Editing a minibinder against a Flavobacteriaceae oxidoreductase

The starting design was a 65-residue minibinder that laid its third helix across a largely hydrophobic face of the target and paired a short strand with one of the target's own. That target was the NAD-binding Rossmann fold of a Flavobacteriaceae oxidoreductase. All structures and binding effects here were predicted from computer models, not measured.

Target sequence: MINFDKMNCKMGQKIRWGIIGLGNIAHNFVKDLAMVNDAEIIAVASRNIEKANQFASQYHVKQAFGSYESLLQCEEVDVVYIATPHTFHVSVALMAMNYKKNVLCEKPLGVNKDEVERMIACARENKVFLMEALWSRFNPAI

Starting binder: MKKEDREKLIEKLKEILKAKDFDEREEKLREVLNEYYSQMSATEFLEVVNEALDLGLPVIIIDFR

Modelled complex:
Amino acid sequence: MINFDKMNCKMGQKIRWGIIGLGNIAHNFVKDLAMVNDAEIIAVASRNIEKANQFASQYHVKQAFGSYESLLQCEEVDVVYIATPHTFHVSVALMAMNYKKNVLCEKPLGVNKDEVERMIACARENKVFLMEALWSRFNPAI
Amino acid sequence: MKKEDREKLIEKLKEILKAKDFDEREEKLREVLNEYYSQMSATEFLEVVNEALDLGLPVIIIDFR
């Protein structure tokens, strides 16, 4: 048998994004990321499953989850954008990095220096990407 | 961002992302992003992030203003 699927994966693989926290800023994120040729949104999560289903339907996202951890258990997800309410940024980012997910997390990254230092240590230990997102201050691409 | 500035940014990022020393790479990426972030659209910012992820090297950038 010809191993055609392996050749296609090598030639066309995209960075696969998950979105955690589906408020207004997440809508802008989706629209801007859609302009990035090598990116794909494959999963979305909210603590409200109805909201997650509606968001996934609106943007044709493959999977919707009613919990953040369920999304993080998805092996296909490479990186998560975290736009939860501010008080959840640290706990969700730490959980994501412990699942070996790369993280782009909305400001503020933490409420104090100790929390920020914990996040940095976690990223270094797990050898993952961690970045504070600022694009809520940028103009939408559309 | 002007095309020239965008091309300069991308070339700087490729150079920095080749570094294997974690702390050196993070520091240089922070410096470059701080130089350019006020000039980037949201789409351009995500292009930069996606390129860093595609290269498969960890990046830690916190509060690069």
């Amino acid at each position: 048998m010809i191993n055609f699927d392996k050749m296609n994966c090598k030639m066309g693989q995209k960075i696969r994004w998950g979105i955690i926290g589906l408020g207004n800023i997440a809508h802008n994120f989706v629209k801007d990321l859609a302009m990035v040729n090598d990116a794909e949104i494959i999963a979305v999560a909210s603590r409200n499953i109805e909201k997650a289903n509606q968001f996934a339907s609106q943007y044709h996202v493959k999977q919707a989850f009613g919990s953040y951890e369920s999304l993080l258990q998805c092996e296909e997800v490479d990186v998560v954008y975290i736009a939860t309410p501010h008080t959840f940024h640290v706990s969700v980012a730490l959980m994501a990095m412990n699942y070996k997910k790369n993280v782009l997390c909305e400001k503020p990254l933490g409420v104090n220096k100790d929390e920020v230092e914990r996040m940095i240590a976690c990223a270094r230990e797990n050898k993952v990407f961690l970045m504070e997102a600022l694009w809520s201050r940028f103009n939408p691409a559309i | 961002m002007k095309k020239e500035d965008r091309e300069k940014l991308i070339e700087k990022l490729k150079e920095i992302l080749k570094a294997k020393d974690f702390d050196e790479r993070e520091e240089k990426l922070r410096e470059v992003l701080n130089e350019y972030y006020s000039q980037m659209s949201a789409t351009e910012f995500l292009e930069v992030v996606n390129e860093a992820l595609d290269l498969g090297l960890p990046v830690i950038i916190i509060d690069f203003r």

On the binder's helix, F45, L46, V49 and L53 met hydrophobic side chains, while N50 hydrogen-bonded to target W17 and the backbone of target D38. Binder V59 and I61 made backbone hydrogen bonds along target L130 to E132. A script chose edits to the binder, and each step was compared with the best design so far, called the template.

The first step, F45I/L46I/V49A/N50S, ranked far lower. The model could no longer place the binder reliably, so there were no new contacts to interpret. Binder F45 and L46 had both rested against target W135, V49 had touched target W17, and N50 had supplied hydrogen bonds. Reshaping them all probably removed too much of the helix's fit.

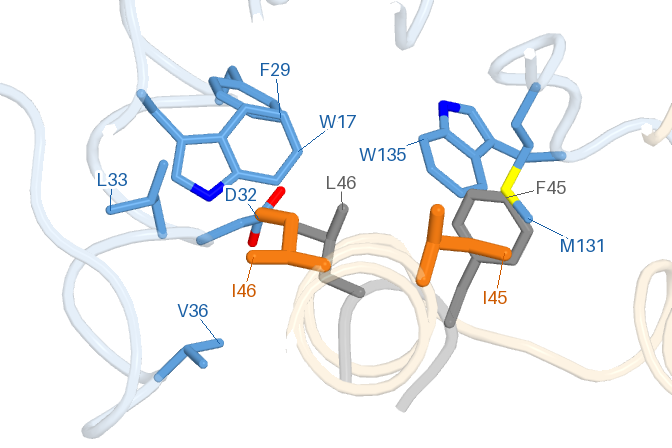
Binder edits L46I and F45I near target F29, M131 and W135, with old side chains gray, new ones orange and target residues blue. Dashes in these pictures mark polar contacts in a single prediction; the discussion ignores those that don't recur across predictions.

With A42S/L46G/I61V/F64Q, the modelled interface deteriorated. Binder S42 gained a hydrogen bond to target D32, and V61 kept the strand pairing. However, G46 gave up leucine's contacts with target F29, D32 and L33, and Q64 lost those with target M131 and L134. Glycine leaves a gap and tends to destabilize helices, making it a plausible but unproven cause.

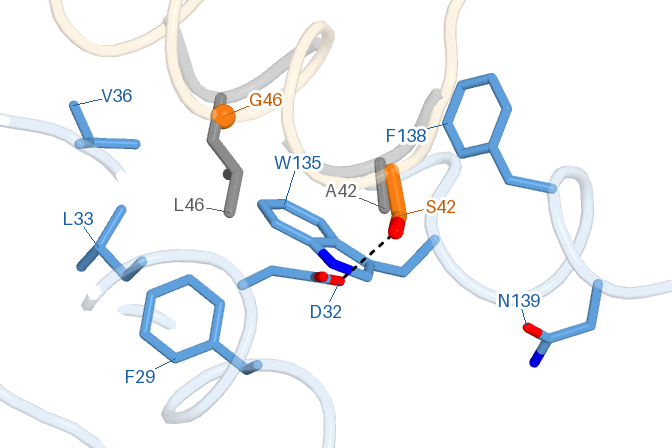
Binder edits A42S and L46G, with target F29, D32, L33, W135 and F138.

Next came D54R/P58A/V59A/R65Q, which ranked higher and became the template. Binder R54 formed a salt bridge with target D38, while Q65 removed a positive charge from beside target K107 and R137. A58 made only light contact, and A59 preserved the backbone bond to target L130. Better charge matching may have helped, though no edit was tested alone.

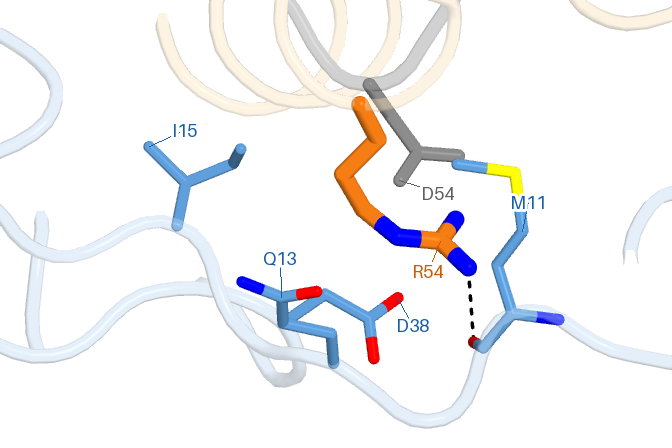
Binder edit D54R, with target Q13, I15 and D38.

Y37L/A42Q/L53I/I61V left the ranking about the same and was not kept. Binder L37 touched target F138 but no longer R137, and Q42 still met target W135. I53 lost target W17 while staying against I15, V79, N102 and F129, suggesting that this patch could accept either aliphatic shape. V61 reproduced isoleucine's contacts.

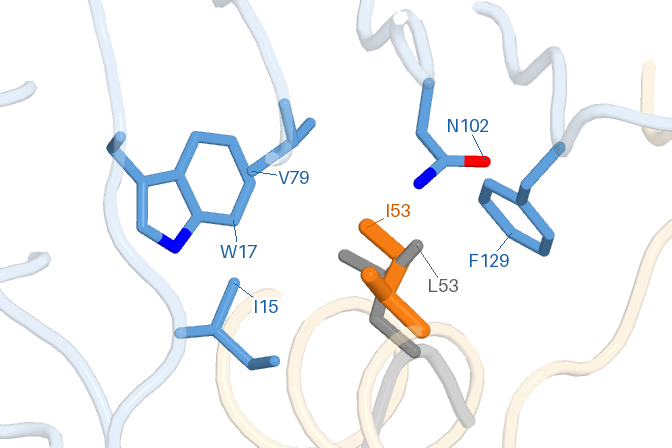
Binder edit L53I, with target I15, W17, V79, N102 and F129.

The step to Y37A/T43V made no appreciable difference, so the template stood. Binder A37 kept contact with target F138 and let go of R137. V43, lacking threonine's hydroxyl, traded a hydrogen bond to target D32 for simple contact and still touched M35. Neither the tyrosine ring nor that bond appeared essential.

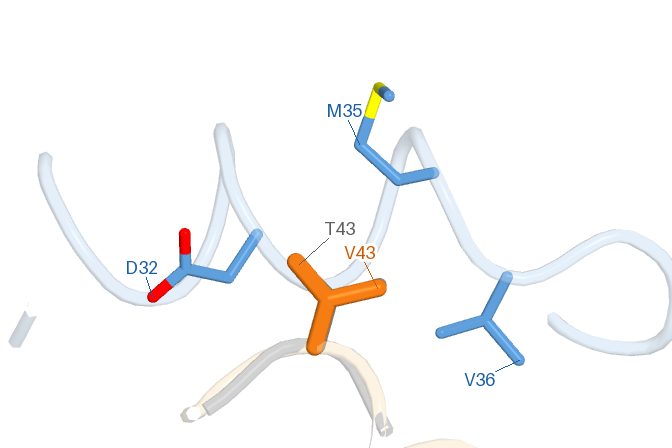
Binder edit T43V, with target D32, M35 and V36.

R54N/A58E ranked level with the template and was set aside. Binder N54 stayed against target I15 but lost the salt bridge to D38, while E58 settled against target K127. Unless these changes offset each other, that salt bridge contributed little, which weakened it as an explanation for the earlier gain.

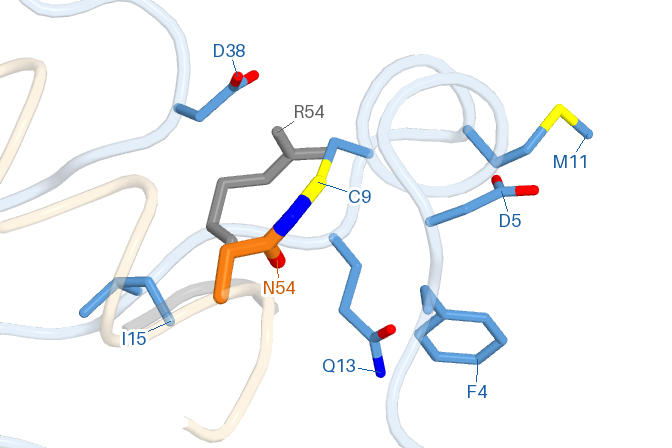
Binder edit R54N, with target Q13, I15 and D38.

The I60A/I61V design was predicted to bind far more tightly and became the template. Binder I60 had pressed against target I120, A123 and R124; the smaller alanine touched I120 and L130. V61 held its backbone bonds but lost side-chain contact with target M131. Elsewhere, binder F22 reached target A123 and A52 reached F129. Less bulk may have let the binder settle more comfortably against the target's helix. Since I61V had appeared before without a gain, position 60 was the likelier source, although it was not isolated.

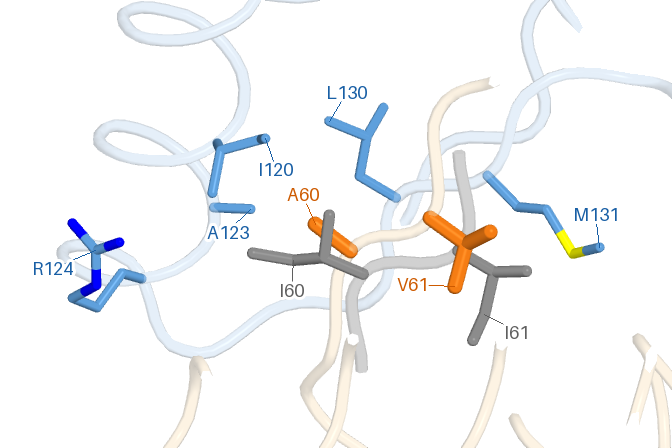
Binder edits I60A and I61V, with target I120, A123, R124, L130 and M131.

After D23E/F45A, predicted binding was essentially unchanged, and the template stayed. Binder E23 maintained the salt bridge to target R124. A45 kept only target W135, losing L104, M131 and L134, while binder V49 regained target F129 and M131. That may have compensated for the missing ring, which was more dispensable than its contacts suggested.

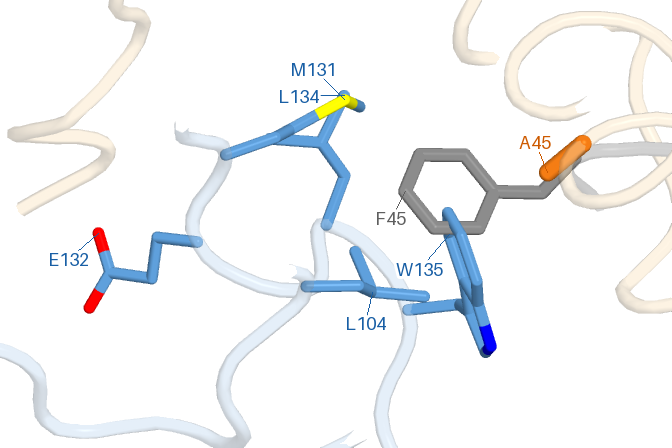
Binder edit F45A, with target L104, M131, L134 and W135.

L46K/E47R also ranked about the same and was not carried forward. Binder K46 lost target L33 and W135 but still touched F29 and formed a salt bridge with D32. R47 stayed by target V36 and added a hydrogen bond to the backbone of M35. Unlike glycine, lysine offers a long hydrocarbon stem, which together with its charged tip may have stood in for leucine.

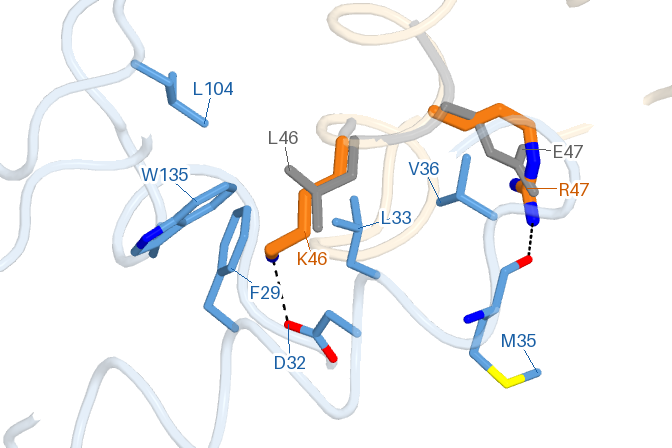
Binder edits L46K and E47R, with target F29, D32, M35, V36 and W135.

With L33S/L53I, the ranking fell sharply. Binder L33, on the second helix, had rested against target M131; serine merely grazed L134. The binder shifted, and its F22 lost target A123. I53 made the same contacts as in its earlier, neutral appearance, so suspicion fell on the small polar serine, a poor partner for methionine.

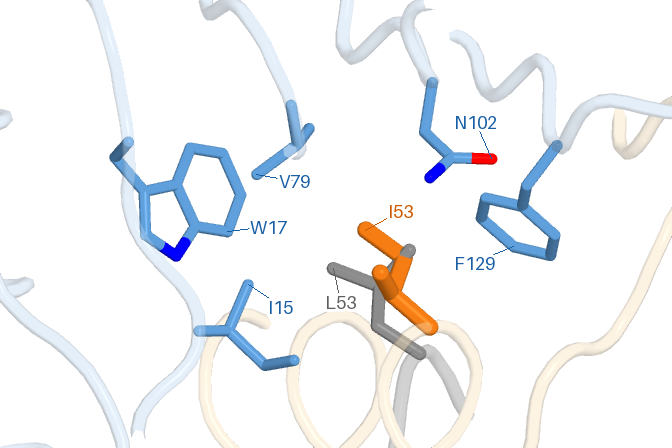
Binder edit L53I, with target I15, W17, V79, N102 and F129.

A42V/A52P/A59H/F64Q was predicted to bind much more weakly. Binder V42 added contacts with target D32 and F138, but P52 lost target F129, Q64 lost K113 and V116, and the pose moved. H59 no longer made backbone bonds to target V128 and L130. Proline disrupts helices and histidine may have crowded the strand, so there was more than one plausible cause.

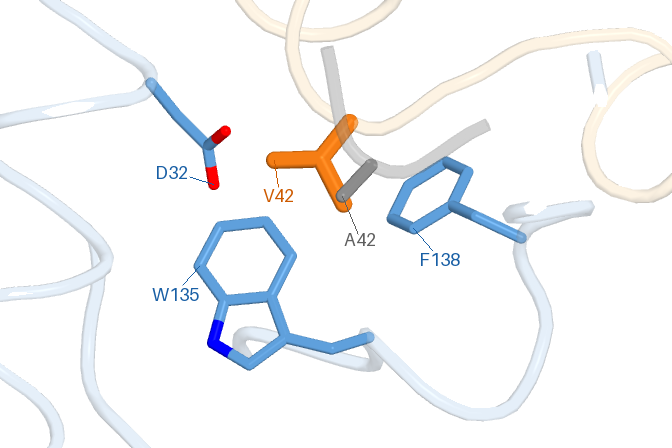
Binder edit A42V, with target D32, W135 and F138.

For T43V/F64I, the modelled interface held steady, and the template remained. Binder V43 added contact with target D32 alongside M35. I64 touched target L134, whereas phenylalanine had lain against K113 and V116. This loop position apparently did not depend on one particular partner.

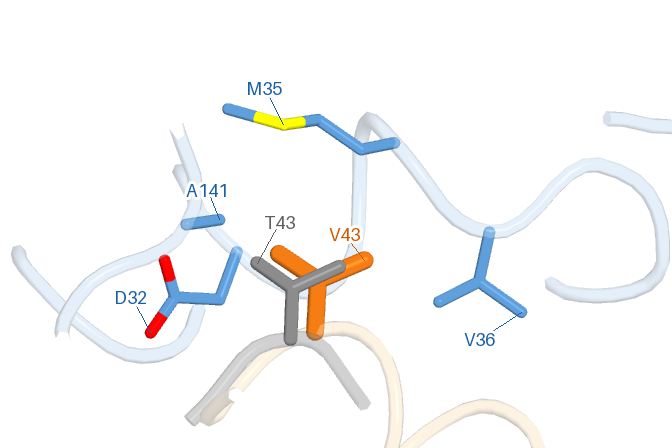
Binder edit T43V, with target D32, M35 and V36.

E26S/F64S improved the modelled interface and became the template. Binder position 26 had no stable target contact before or after, and S64 only brushed target L109, V116 and E132. Further away, binder M40 and F45 gained target F138, and V49 regained F129. The edited residues' own contacts did not explain the improvement, which may have been indirect.

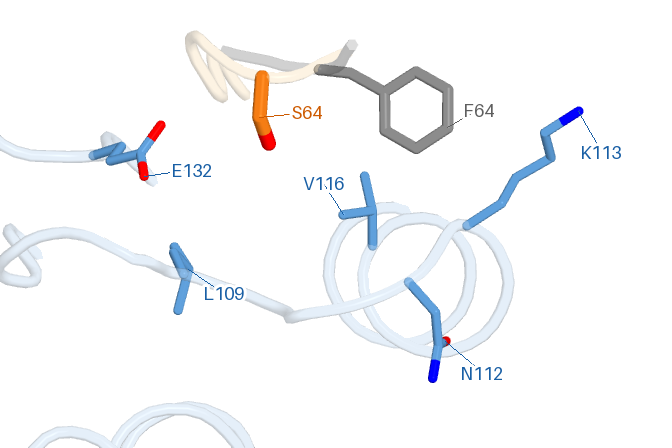
Binder edit F64S, with target L109, K113, V116 and E132.

The Y37F/A60G step ranked lower. Binder F37 moved from target R137 to L134 and S136, and G60 lost alanine's contacts with target I120 and L130. The pose shifted, taking binder L29 away from target F129 and M131. Position 37 had tolerated larger changes, so glycine was the likelier problem, removing a useful methyl group and loosening the strand.

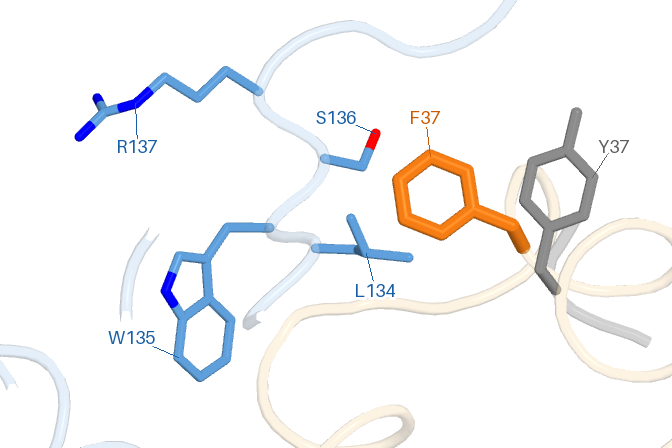
Binder edit Y37F, with target L134, S136 and R137.

Y37L/A42Q/L53I/A59V produced no clear change in rank and was not adopted. Binder L37 traded target R137 for L134 and F138, Q42 kept W135, and I53 again lost only W17. V59 touched target F129 and, unlike histidine, preserved the backbone pairing, consistent with valine's preference for strands.

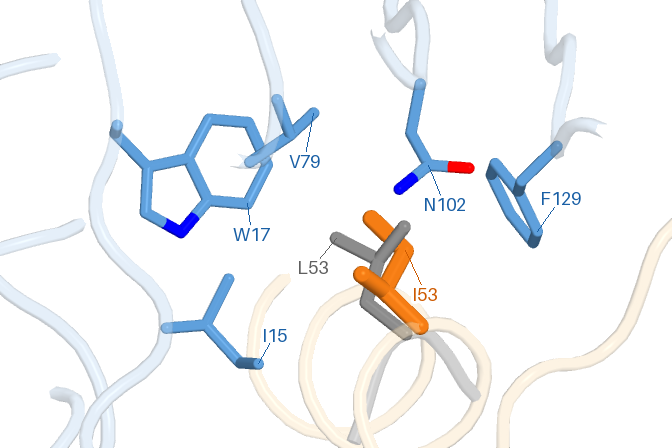
Binder edit L53I, with target I15, W17, V79, N102 and F129.

L53I/D63L was predicted to bind about as tightly as the template, which stayed in place. Binder I53 behaved as before. L63 gave up a salt bridge with target R137 but retained contact with L134 and the backbone hydrogen bond to E132, suggesting that the charge was optional.

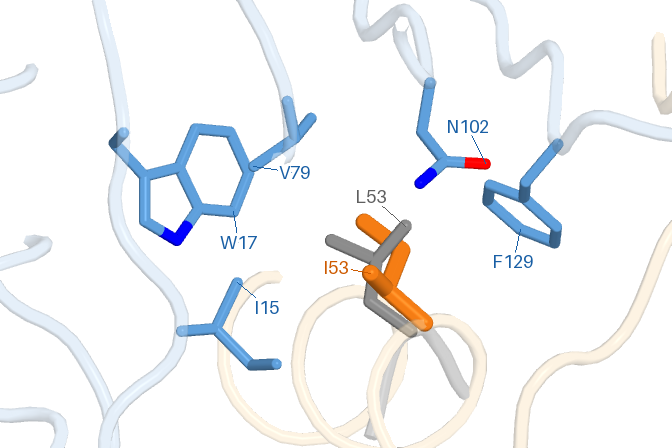
Binder edit L53I, with target I15, W17, V79, N102 and F129.

The best design overall was therefore the template reached with E26S/F64S. It carried E26S/D54R/P58A/V59A/I60A/I61V/F64S/R65Q, ranked far higher than the start, and had a confidently predicted interface.

Final binder: MKKEDREKLIEKLKEILKAKDFDERSEKLREVLNEYYSQMSATEFLEVVNEALRLGLAAAVIDSQ

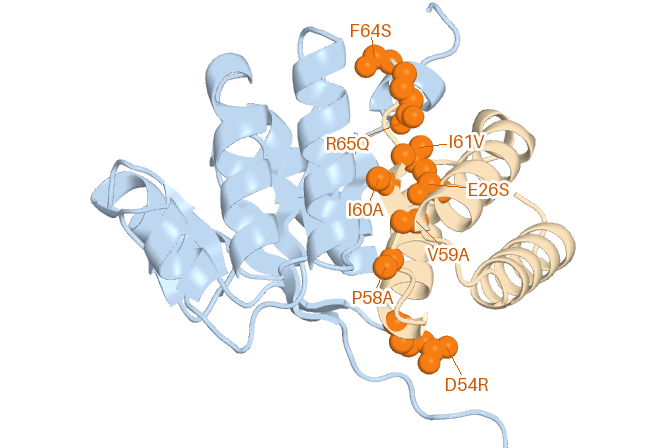
The final complex, with the target pale blue, the binder pale orange and side chains that differ from the start shown as orange spheres.

For this target, the predictions favor a hydrophobic helix face backed by a paired strand. On the helix, they favor leucine or lysine at binder position 46 near target F29 and D32, and leucine or isoleucine at 53 against target I15, V79 and F129. Binder V49 and the hydrogen-bonding N50 are best retained beside target W17, although they changed only within a group. Binder L33 appears to be an important hydrophobic partner for target M131.

Along the strand, the predictions favor intact backbone bonds to target V128, L130 and E132, with compact side chains: alanine or valine at binder 59, alanine at 60 and valine at 61. Serine suits binder 64, while 37, 42, 43 and even 45 allow some variety, and the salt bridges at 54 and 63 seem dispensable. The things to avoid, all inferred from combined edits, are glycine at 46 or 60, serine at 33, proline at 52, histidine at 59, and reshaping the middle of the binding helix all at once.